An isoleucine just past a Gly-Gly-Ser loop marks this site on a DUF1311 domain-containing protein from an unclassified Symploca. Two helices of a 63-residue minibinder meet over that target residue.

Target sequence: MLTSSKLGLLTAISALIALNTGCAAPEQSTTSSTSAVAETTAQNPTTITDGEIANKETSLDCDNAQTQAEINACAGLQAQAADKKLNQVYQQLQAKVKDSPQEQRLIEAQQQWIKFRDADCEYAKGQYEGGSIVPTIQAGCMTRLTEQRTKDLEEYLE

Starting binder: MTDEEEAARLFYQAQYRVFRNGPRAPNPREARRLLRELVELEKAGASAEEIRRAAQELLRVLE

In silico complex, binder last:
């Protein structure tokens, strides 16, 4: 007679994992885009803060980074610069299409692109899971996709 | 600086070159394969000599 206690144990483990994931995941995609439509178009919920950038200004030489800390910092700086440029181009394009049907289409496209970027970079870093390079892979993925998106949006401004 | 510190420095140089040059590598598929191999050596605690050789091979492919 097999007991149902093993089944209940598996269910409990799943609930624990969901709670942990819920703490990390829910604030990013829906809340910031829904409640502040016009103002949130300038925001990117995954944008690296200026405080993190300030810490890496003191003696960082990105032409000659040689430690894991330096390499990670340089990759992060590049990702933040790409993010700042995208936000500038996005704001210009949003202003151009303001109060037209294209404004909502642009907002929706950008929200979906952010979700794609985050998911694609999670997959990319997973190919190296456990390796010390993972933060650098993530930052490089973010930079590459962000620079591509910026070029696409710049074409709309022409 | 110990032999292990030297191998770690070379290991990070190879990884940094992938970050800087990887998309423009002559054979990016081979570079990714070699990077995965280098990461597996790292995770296994491979010797400094093994790390050095794998890192040098990756650097060669990126040039």
């Amino acid at each position: 007679m097999l007991t149902s206690s093993k089944l209940g144990l598996l269910t409990a483990i799943s609930a624990l994992i969901a709670l942990n994931t819920g703490c990390a995941a829910p604030e990013q995609s829906t809340t910031s885009s829904t409640s502040a439509v016009a103002e949130t178009t300038a925001q990117n919920p995954t944008t690296i803060t200026d405080g993190e950038i300030a810490n890496k200004e003191t003696s960082l030489d990105c032409d000659n980074a040689q430690t894991q800390a330096e390499i990670n910092a340089c990759a992060g700086l590049q990702a933040q610069a790409a993010d700042k440029k995208l936000n500038q181009v996005y704001q210009q394009l949003q202003a151009k299409v303001k109060d037209s049907p294209q404004e909502q289409r642009l907002i929706e496209a950008q929200q979906q692109w952010i979700k794609f970027r985050d998911a694609d970079c999670e997959y990319a870093k997973g190919q190296y899971e456990g390796g010390s390079i993972v933060p650098t892979i993530q930052a490089g993925c973010m930079t590459r996709l962000t620079e591509q998106r910026t070029k696409d949006l710049e074409e709309y401004l022409e | 600086m110990t032999d292990e510190e030297e191998a770690a420095r070379l290991f990070y140089q190879a990884q940094y070159r992938v970050f800087r040059n990887g998309p423009r590598a002559p054979n990016p598929r081979e570079a990714r394969r070699l990077l995965r191999e280098l990461v597996e050596l790292e995770k296994a605690g491979a010797s400094a000599e093994e790390i050095r050789r794998a890192a040098q091979e990756l650097l060669r492919v990126l040039e």

The binder's first helix lies along the target's Cys62 to Gln78 stretch, its second covers Tyr128 to Ser132, and both reach Ile133. All structures and effects here are computed rather than measured, by comparing how favorably predicted interfaces are rated. Each mutant is made from, and judged against, the best binder so far, called the reference.

Val39Gln/Glu42Gln alters the second helix. Val39 grazes the target's Tyr128, Gly131 and Ile133, while Glu42 rests on Gly131 and Ser132 and hydrogen-bonds to the serine's backbone and side chain. The pair is predicted to be severely damaging, and the starting binder remains the reference. No reliable binding pose emerges. A neutral amide may hold the serine less well than a carboxylate, although Gln39 could also be responsible.

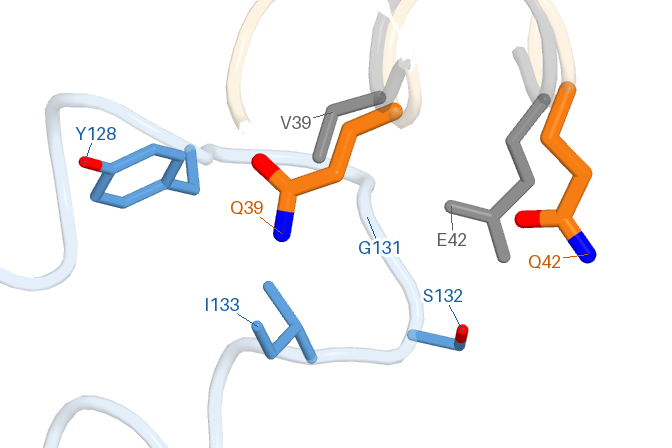
Val39Gln/Glu42Gln overlaid on the reference pose, with old side chains gray, new ones orange, and target Tyr128, Gly131, Ser132 and Ile133 blue. Here and below, any dashes link polar atoms that lie close in one sampled model; the text goes by what most predictions agree on, which may be fewer bonds.

Tyr12Asn/Gln15His moves to the first helix. Tyr12 lies against the target's Thr67, Gln68 and Ile71, and Gln15 touches Ile133 and hydrogen-bonds to its backbone. This mutant is predicted to be strongly advantageous and becomes the reference. Asn12 bonds to the backbone of target Gln66 and touches Ile71, while His15 bonds to Gln68 and contacts Ile71 and Ile133. The binder's Phe11 and Val39 also settle against Ile133, and its Lys43 against Gly131. Together, the two mutations may let the helices seat more closely.

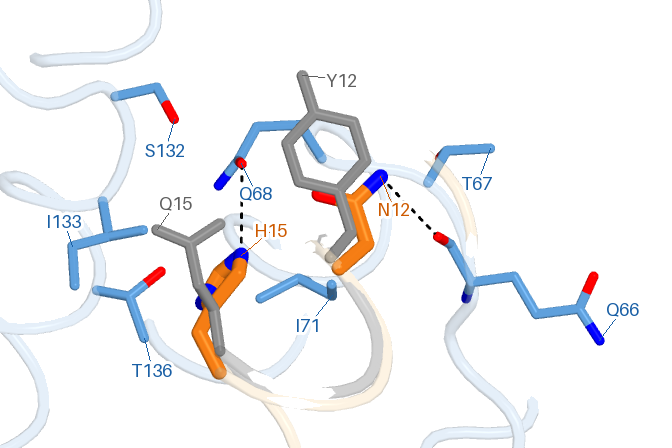
Tyr12Asn/Gln15His with target Gln66, Thr67, Gln68, Ile71 and Ile133.

His15Val replaces the histidine that now links the target's Gln68, Ile71 and Ile133. The change is predicted to be damaging, so His15 stays. Valine touches target Ile133 and Thr136 but loses Ile71 and the hydrogen bond to Gln68, suggesting that this position benefits from a longer side chain able to make that bond.

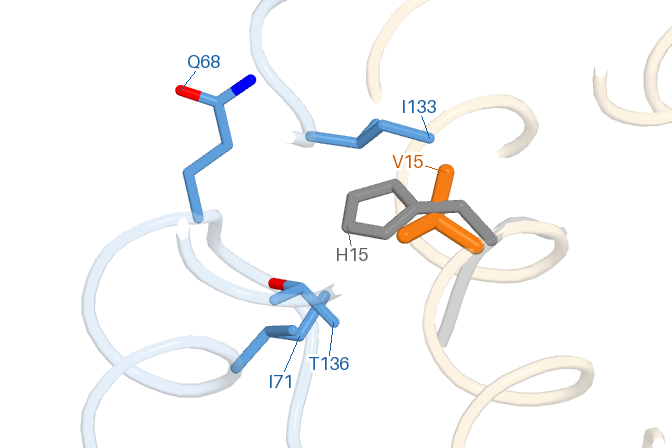
His15Val among target Gln68, Ile71, Ile133 and Thr136.

Phe11Lys/Phe19Pro/Arg36His involves both helices. On the target, Phe11 contacts Ile133, Arg36 contacts Tyr128, and Phe19 sits among Ala75, Gln78, Thr136 and Gly140. Predicted to be highly damaging, the mutant is dropped. It cannot be placed on the target with confidence. Proline is a plausible cause, since it removes an aromatic ring and disrupts helical hydrogen bonding, but its effect is not isolated.

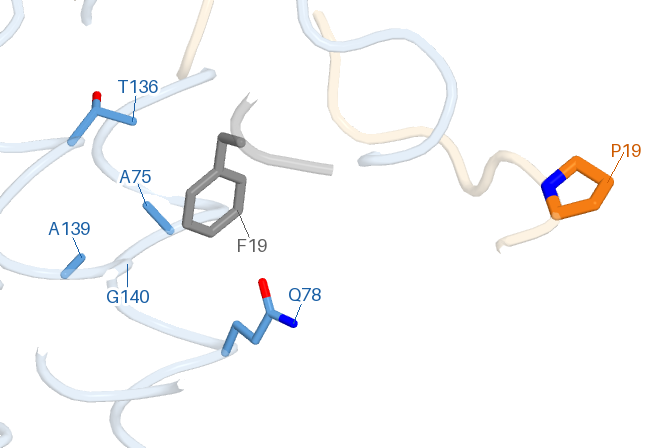
Phe19Pro overlaid on the reference pose, near target Ala75, Gln78, Thr136 and Gly140.

Glu42Ser shortens the side chain that lies on target Gly131 and hydrogen-bonds to Ser132. This single mutation is predicted to be severely damaging, and Glu42 is retained. The model finds no dependable pose. Serine probably cannot reach the loop, and its hydroxyl is a poor substitute for a carboxylate that can accept hydrogen bonds from backbone and side chain at once.

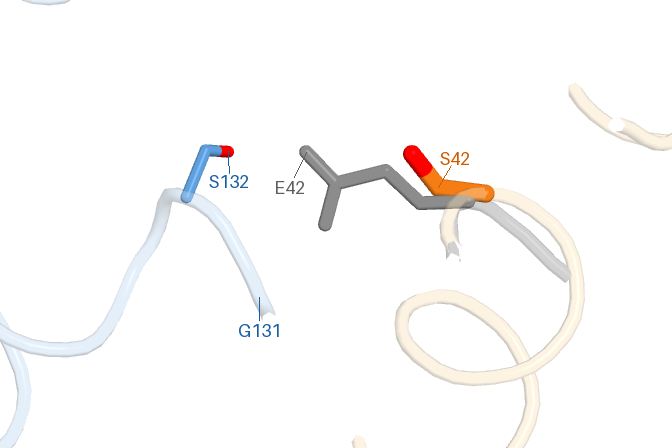
Glu42Ser overlaid on the reference pose, beside target Gly131 and Ser132.

Gly22Leu changes a binder loop residue with no lasting target contact. It is predicted to be advantageous and is carried forward. Leu22 makes no lasting contact either, but the first helix adjusts: His15 rests on target Gln68, Tyr16 bonds to the backbone of target Asp63, and Phe19 reaches Ile71. Meanwhile Asn12 and His15 lose Ile71, and Phe11 loses its packing with Ile133. A less flexible loop might reposition the helix, though the contacts give no clear explanation.

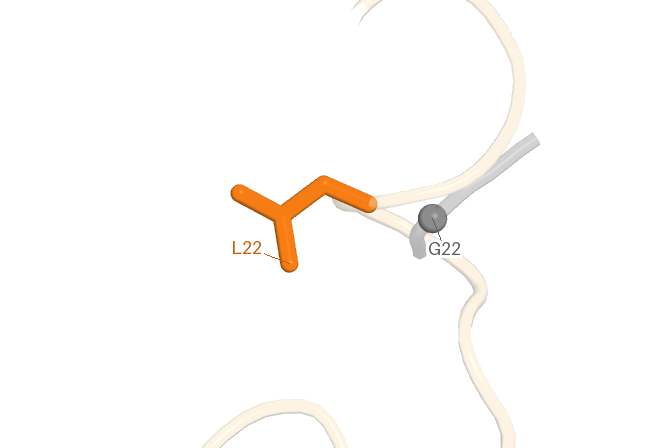
Gly22Leu in the binder's loop, with no target residue near enough to draw.

In Phe19Val/Arg32Met/Arg36Tyr, the outgoing phenylalanine contacts target Ile71, Cys74, Ala75 and Thr136. Arg36 leans on target Tyr128, which Arg32 only brushes. The combination is predicted to be very damaging and is discarded. Without a trustworthy pose, the cause is uncertain. Valine is short and its branched side chain is less suited to a helix, but replacing the arginines may also matter.

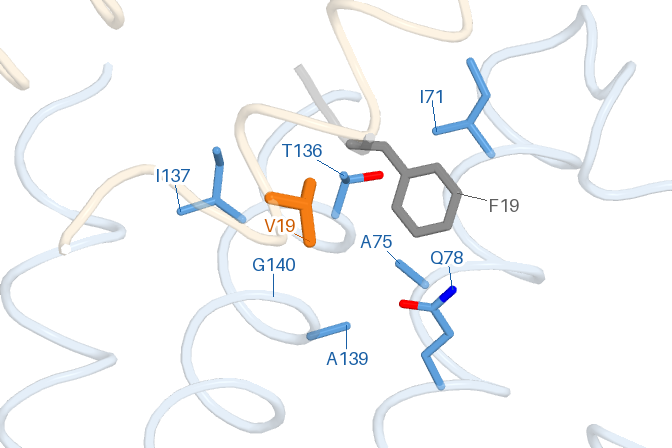
Phe19Val with target Ile71, Ala75, Gln78 and Thr136.

Phe19Tyr/Glu42Arg adds a hydroxyl to the ring in that same target patch and reverses the charge of the residue bonded to target Ser132. The predicted effect is severely damaging, and the reference stands. No convincing complex forms. Arginine cannot accept hydrogen bonds as glutamate does, which could suffice given the result with Glu42Ser; the effect of Tyr19 alone is unknown.

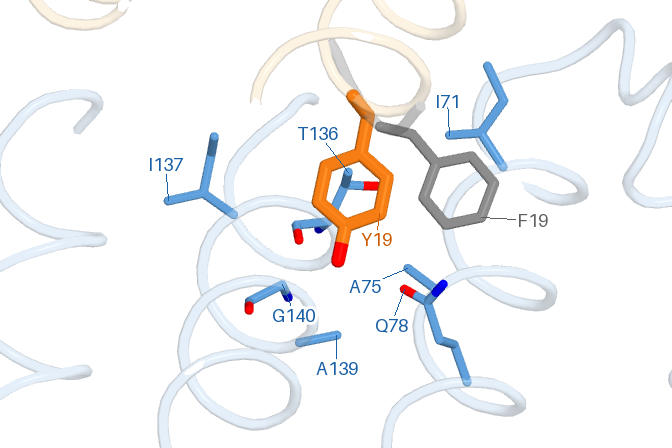
Phe19Tyr overlaid on the reference pose, near target Ile71, Ala75, Gln78 and Thr136.

Phe11Leu/Tyr16Phe changes two aromatics of the first helix. Phe11 now only skims target Ser132, while Tyr16 lies on the target's Ala65 and Ile71 and bonds to its backbone at Cys62 and Asp63. The pair is predicted to be tolerated, with no real gain, and is not adopted. Leu11 still skims Ser132, Phe16 contacts the target from Cys62 through Ala65 and at Ile71, and binder Leu35 gains Ile133. The added packing may offset the lost hydrogen bonds.

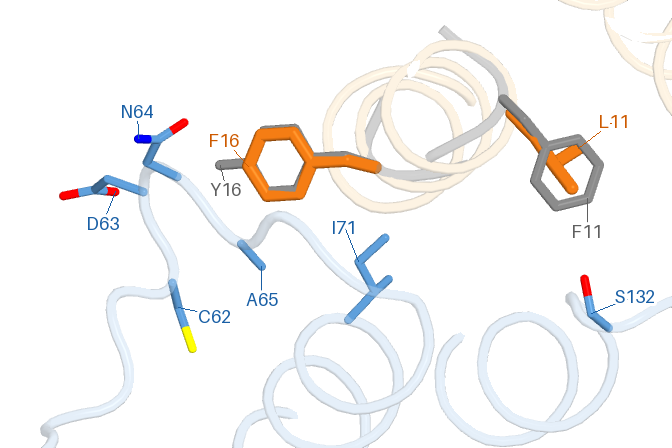
Phe11Leu/Tyr16Phe with target Cys62 to Ala65, Ile71 and Ser132.

Asn12Thr/Arg36His replaces the asparagine bonded to the backbone of target Gln66 and the arginine lying on target Tyr128. The prediction is neutral, leaving the reference unchanged. Thr12 rests on target Thr67, His36 only brushes Gln127 and Tyr128, and binder Leu35 again picks up Ile133. Neither original contact appears indispensable.

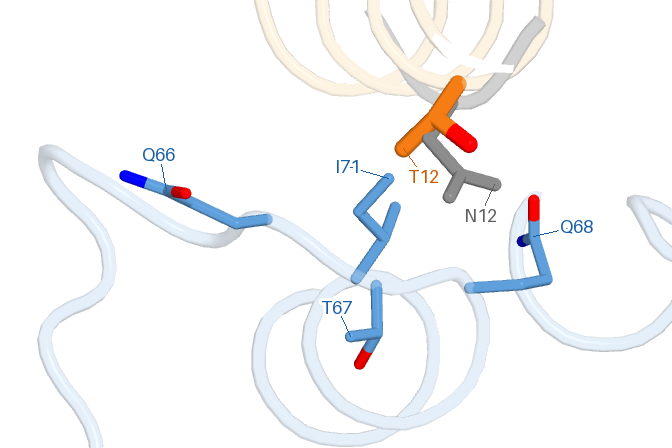
Asn12Thr beside target Gln66, Thr67, Gln68 and Ile71.

Phe11Lys/Pro23Gly/Glu63Gln alters a residue that grazes target Ser132 and two with no stable contact, one in the binder's loop and one at its C terminus. The mutant is predicted to be advantageous, and all three mutations enter the reference. Their own contacts are unchanged, but binder Leu35 gains target Ile133. Because both neutral mutants gained that contact too, it does not explain the result. An indirect effect of charge or loop flexibility is possible.

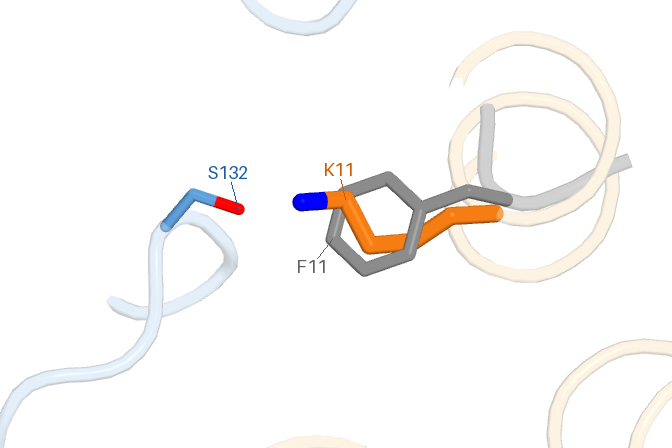
Phe11Lys beside target Ser132.

In Asn12Asp/Val18Met/Leu35Arg, the original Asn12 bonds to target Gln66 and touches Thr67. Val18 and Leu35 both meet target Ile133, and Leu35 also contacts Tyr128. These changes are predicted to be highly damaging and are rejected. No pose is reliable. Arginine and the longer methionine may disturb the nonpolar cover over Ile133, while aspartate gives up asparagine's hydrogen-bond donor.

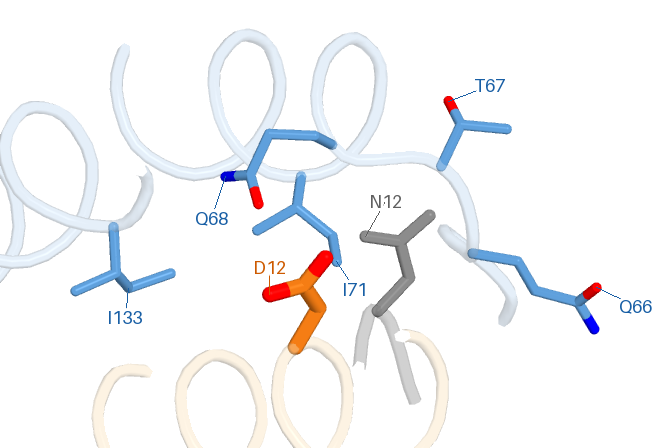
Asn12Asp with target Gln66, Thr67, Gln68, Ile71 and Ile133.

Tyr16Ser removes the side chain that lies on target Ala65 and Ile71 and bonds to the target backbone at Cys62 and Asp63. It is predicted to be damaging, so Tyr16 is kept. Serine retains only the contact with Ile71. Since phenylalanine was tolerated here alongside Phe11Leu, the ring seems to matter more than the hydroxyl.

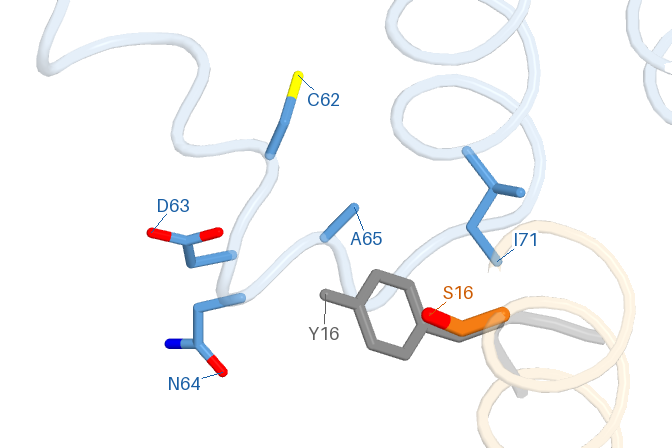
Tyr16Ser with target Cys62 to Ala65 and Ile71.

His15Leu/Phe19Trp/Glu42Ser spans the site. On the target, His15 engages Gln68 and Ile133, Phe19 meets Ile71, Cys74 and Ala75, and Glu42 holds Gly131 and Ser132. A severely damaging effect is predicted, and the mutant is set aside. Trp19 contacts target Cys74, Ala75 and Thr136 and hydrogen-bonds to Gln78, but Leu15 keeps only Ile133 and Ser42 has no stable partner. Binder Val18 and Leu35 also lose Ile133, and Val39 loses Gly131. The tryptophan's new contacts apparently cannot make up for these losses.

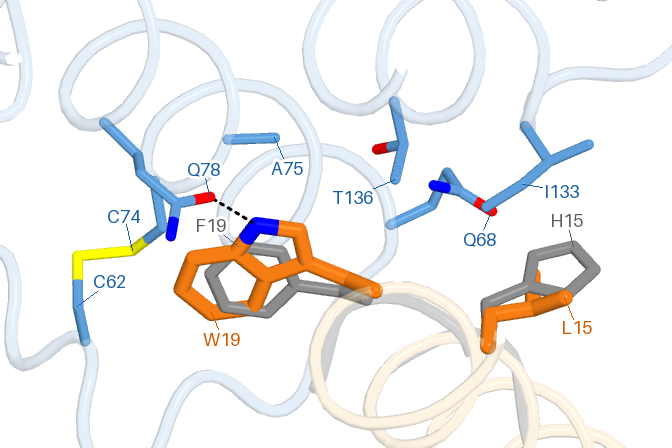
His15Leu and Phe19Trp with target Gln68, Cys74, Ala75, Gln78 and Ile133.

Asn12Tyr/Phe19Ala restores the starting tyrosine where Asn12 meets target Gln66 and Thr67, and removes the ring lying on target Ile71, Cys74 and Ala75. The pair is predicted to be damaging and is not kept. Tyr12 touches Gln66, Thr67 and Gln68 without the backbone hydrogen bond, and Ala19 scarcely reaches Ile71 and Thr136. Lost nonpolar packing probably contributes, yet a pose survives, so the missing ring alone may not explain the larger penalties of the other Phe19 mutants.

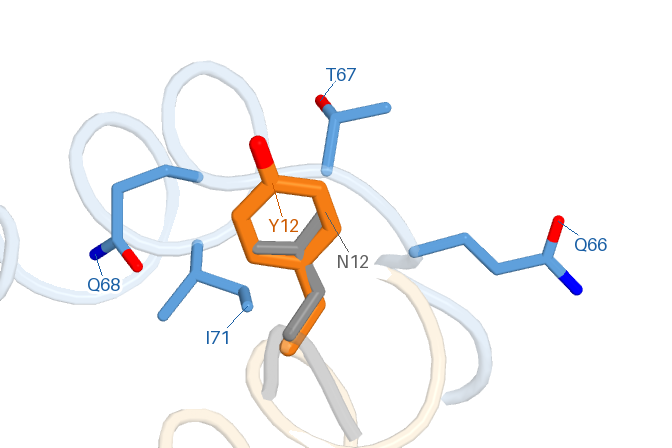
Asn12Tyr beside target Gln66, Thr67, Gln68 and Ile71.

Arg36Lys exchanges one positive side chain for another where the second helix leans on target Tyr128. The exchange is predicted to be tolerated but no better, so Arg36 remains. Lysine keeps Tyr128 and adds packing and a hydrogen bond with target Gln127. That bond may bring little because it merely replaces bonds to water.

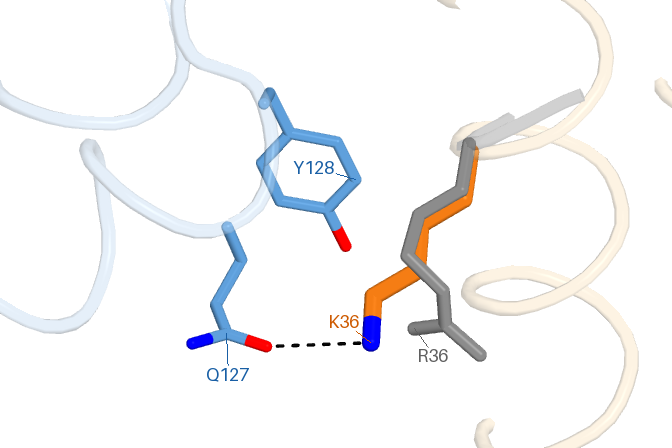
Arg36Lys with target Gln127 and Tyr128.

Arg36Trp puts a large aromatic in place of the same arginine on target Tyr128. The predicted effect is neutral, and the reference is unchanged. Tryptophan also lies against the tyrosine, suggesting that this contact does not require a positive charge.

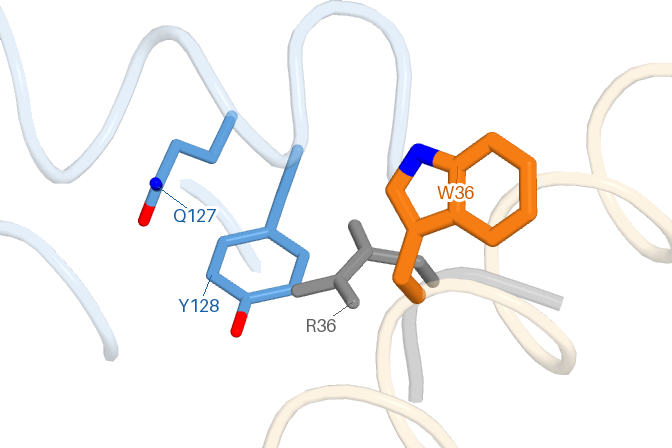
Arg36Trp with target Gln127 and Tyr128.

Asn12Arg/Phe19Glu/Leu35Pro alters both helices. On the target, Asn12 meets Gln66 and Thr67, Phe19 meets Ile71, Cys74 and Ala75, and Leu35 meets Tyr128 and Ile133. The mutant is predicted to be severely damaging and is discarded. It has no credible pose. A carboxylate on a nonpolar patch and a proline within a helix are both likely liabilities, though neither can be separated from the effect of Arg12.

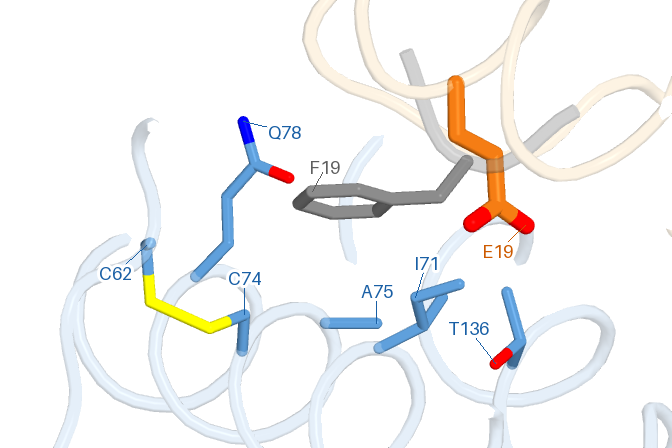
Phe19Glu with target Ile71, Cys74, Ala75, Gln78 and Thr136.

The best design overall carries Phe11Lys/Tyr12Asn/Gln15His/Gly22Leu/Pro23Gly/Glu63Gln. Its interface is modelled with confidence and is predicted to be far better than that of the starting binder.

Final sequence: MTDEEEAARLKNQAHYRVFRNLGRAPNPREARRLLRELVELEKAGASAEEIRRAAQELLRVLQ

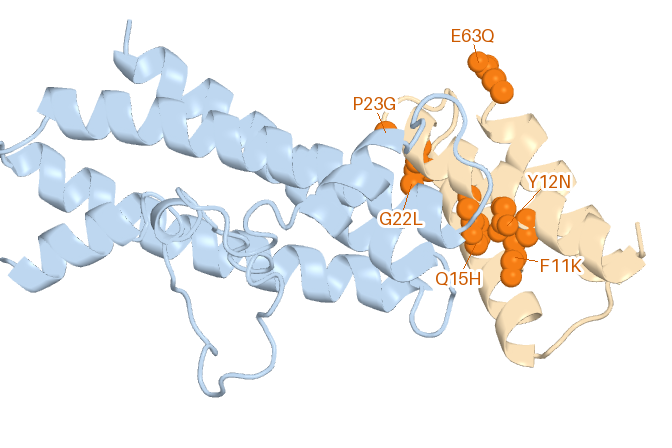
The whole final complex, with the target pale blue, the binder pale orange, and side chains that differ from the start as orange spheres.

The predictions favor a binder that holds the target's Gly131 and Ser132 with a glutamate at position 42, where every mutant with a replacement fares far worse. On the first helix they favor histidine at 15, bonded to target Gln68, and an aromatic ring at 16 over target Ala65 and Ile71. With less certainty, because these positions change only in combination, they favor a small neutral polar residue at 12, phenylalanine at 19 against target Ile71, Cys74 and Ala75, and compact nonpolar residues at 18, 35 and 39 around target Tyr128, Gly131 and Ile133.

Binder positions 11 and 36 accept varied side chains, and leucine at loop position 22 is predicted to help without steady contact with the target. The changes to avoid are those that shorten or reverse the charge of Glu42, trade His15 for an aliphatic residue or strip the ring from position 16, and probably those that put charge or proline at 19 or 35.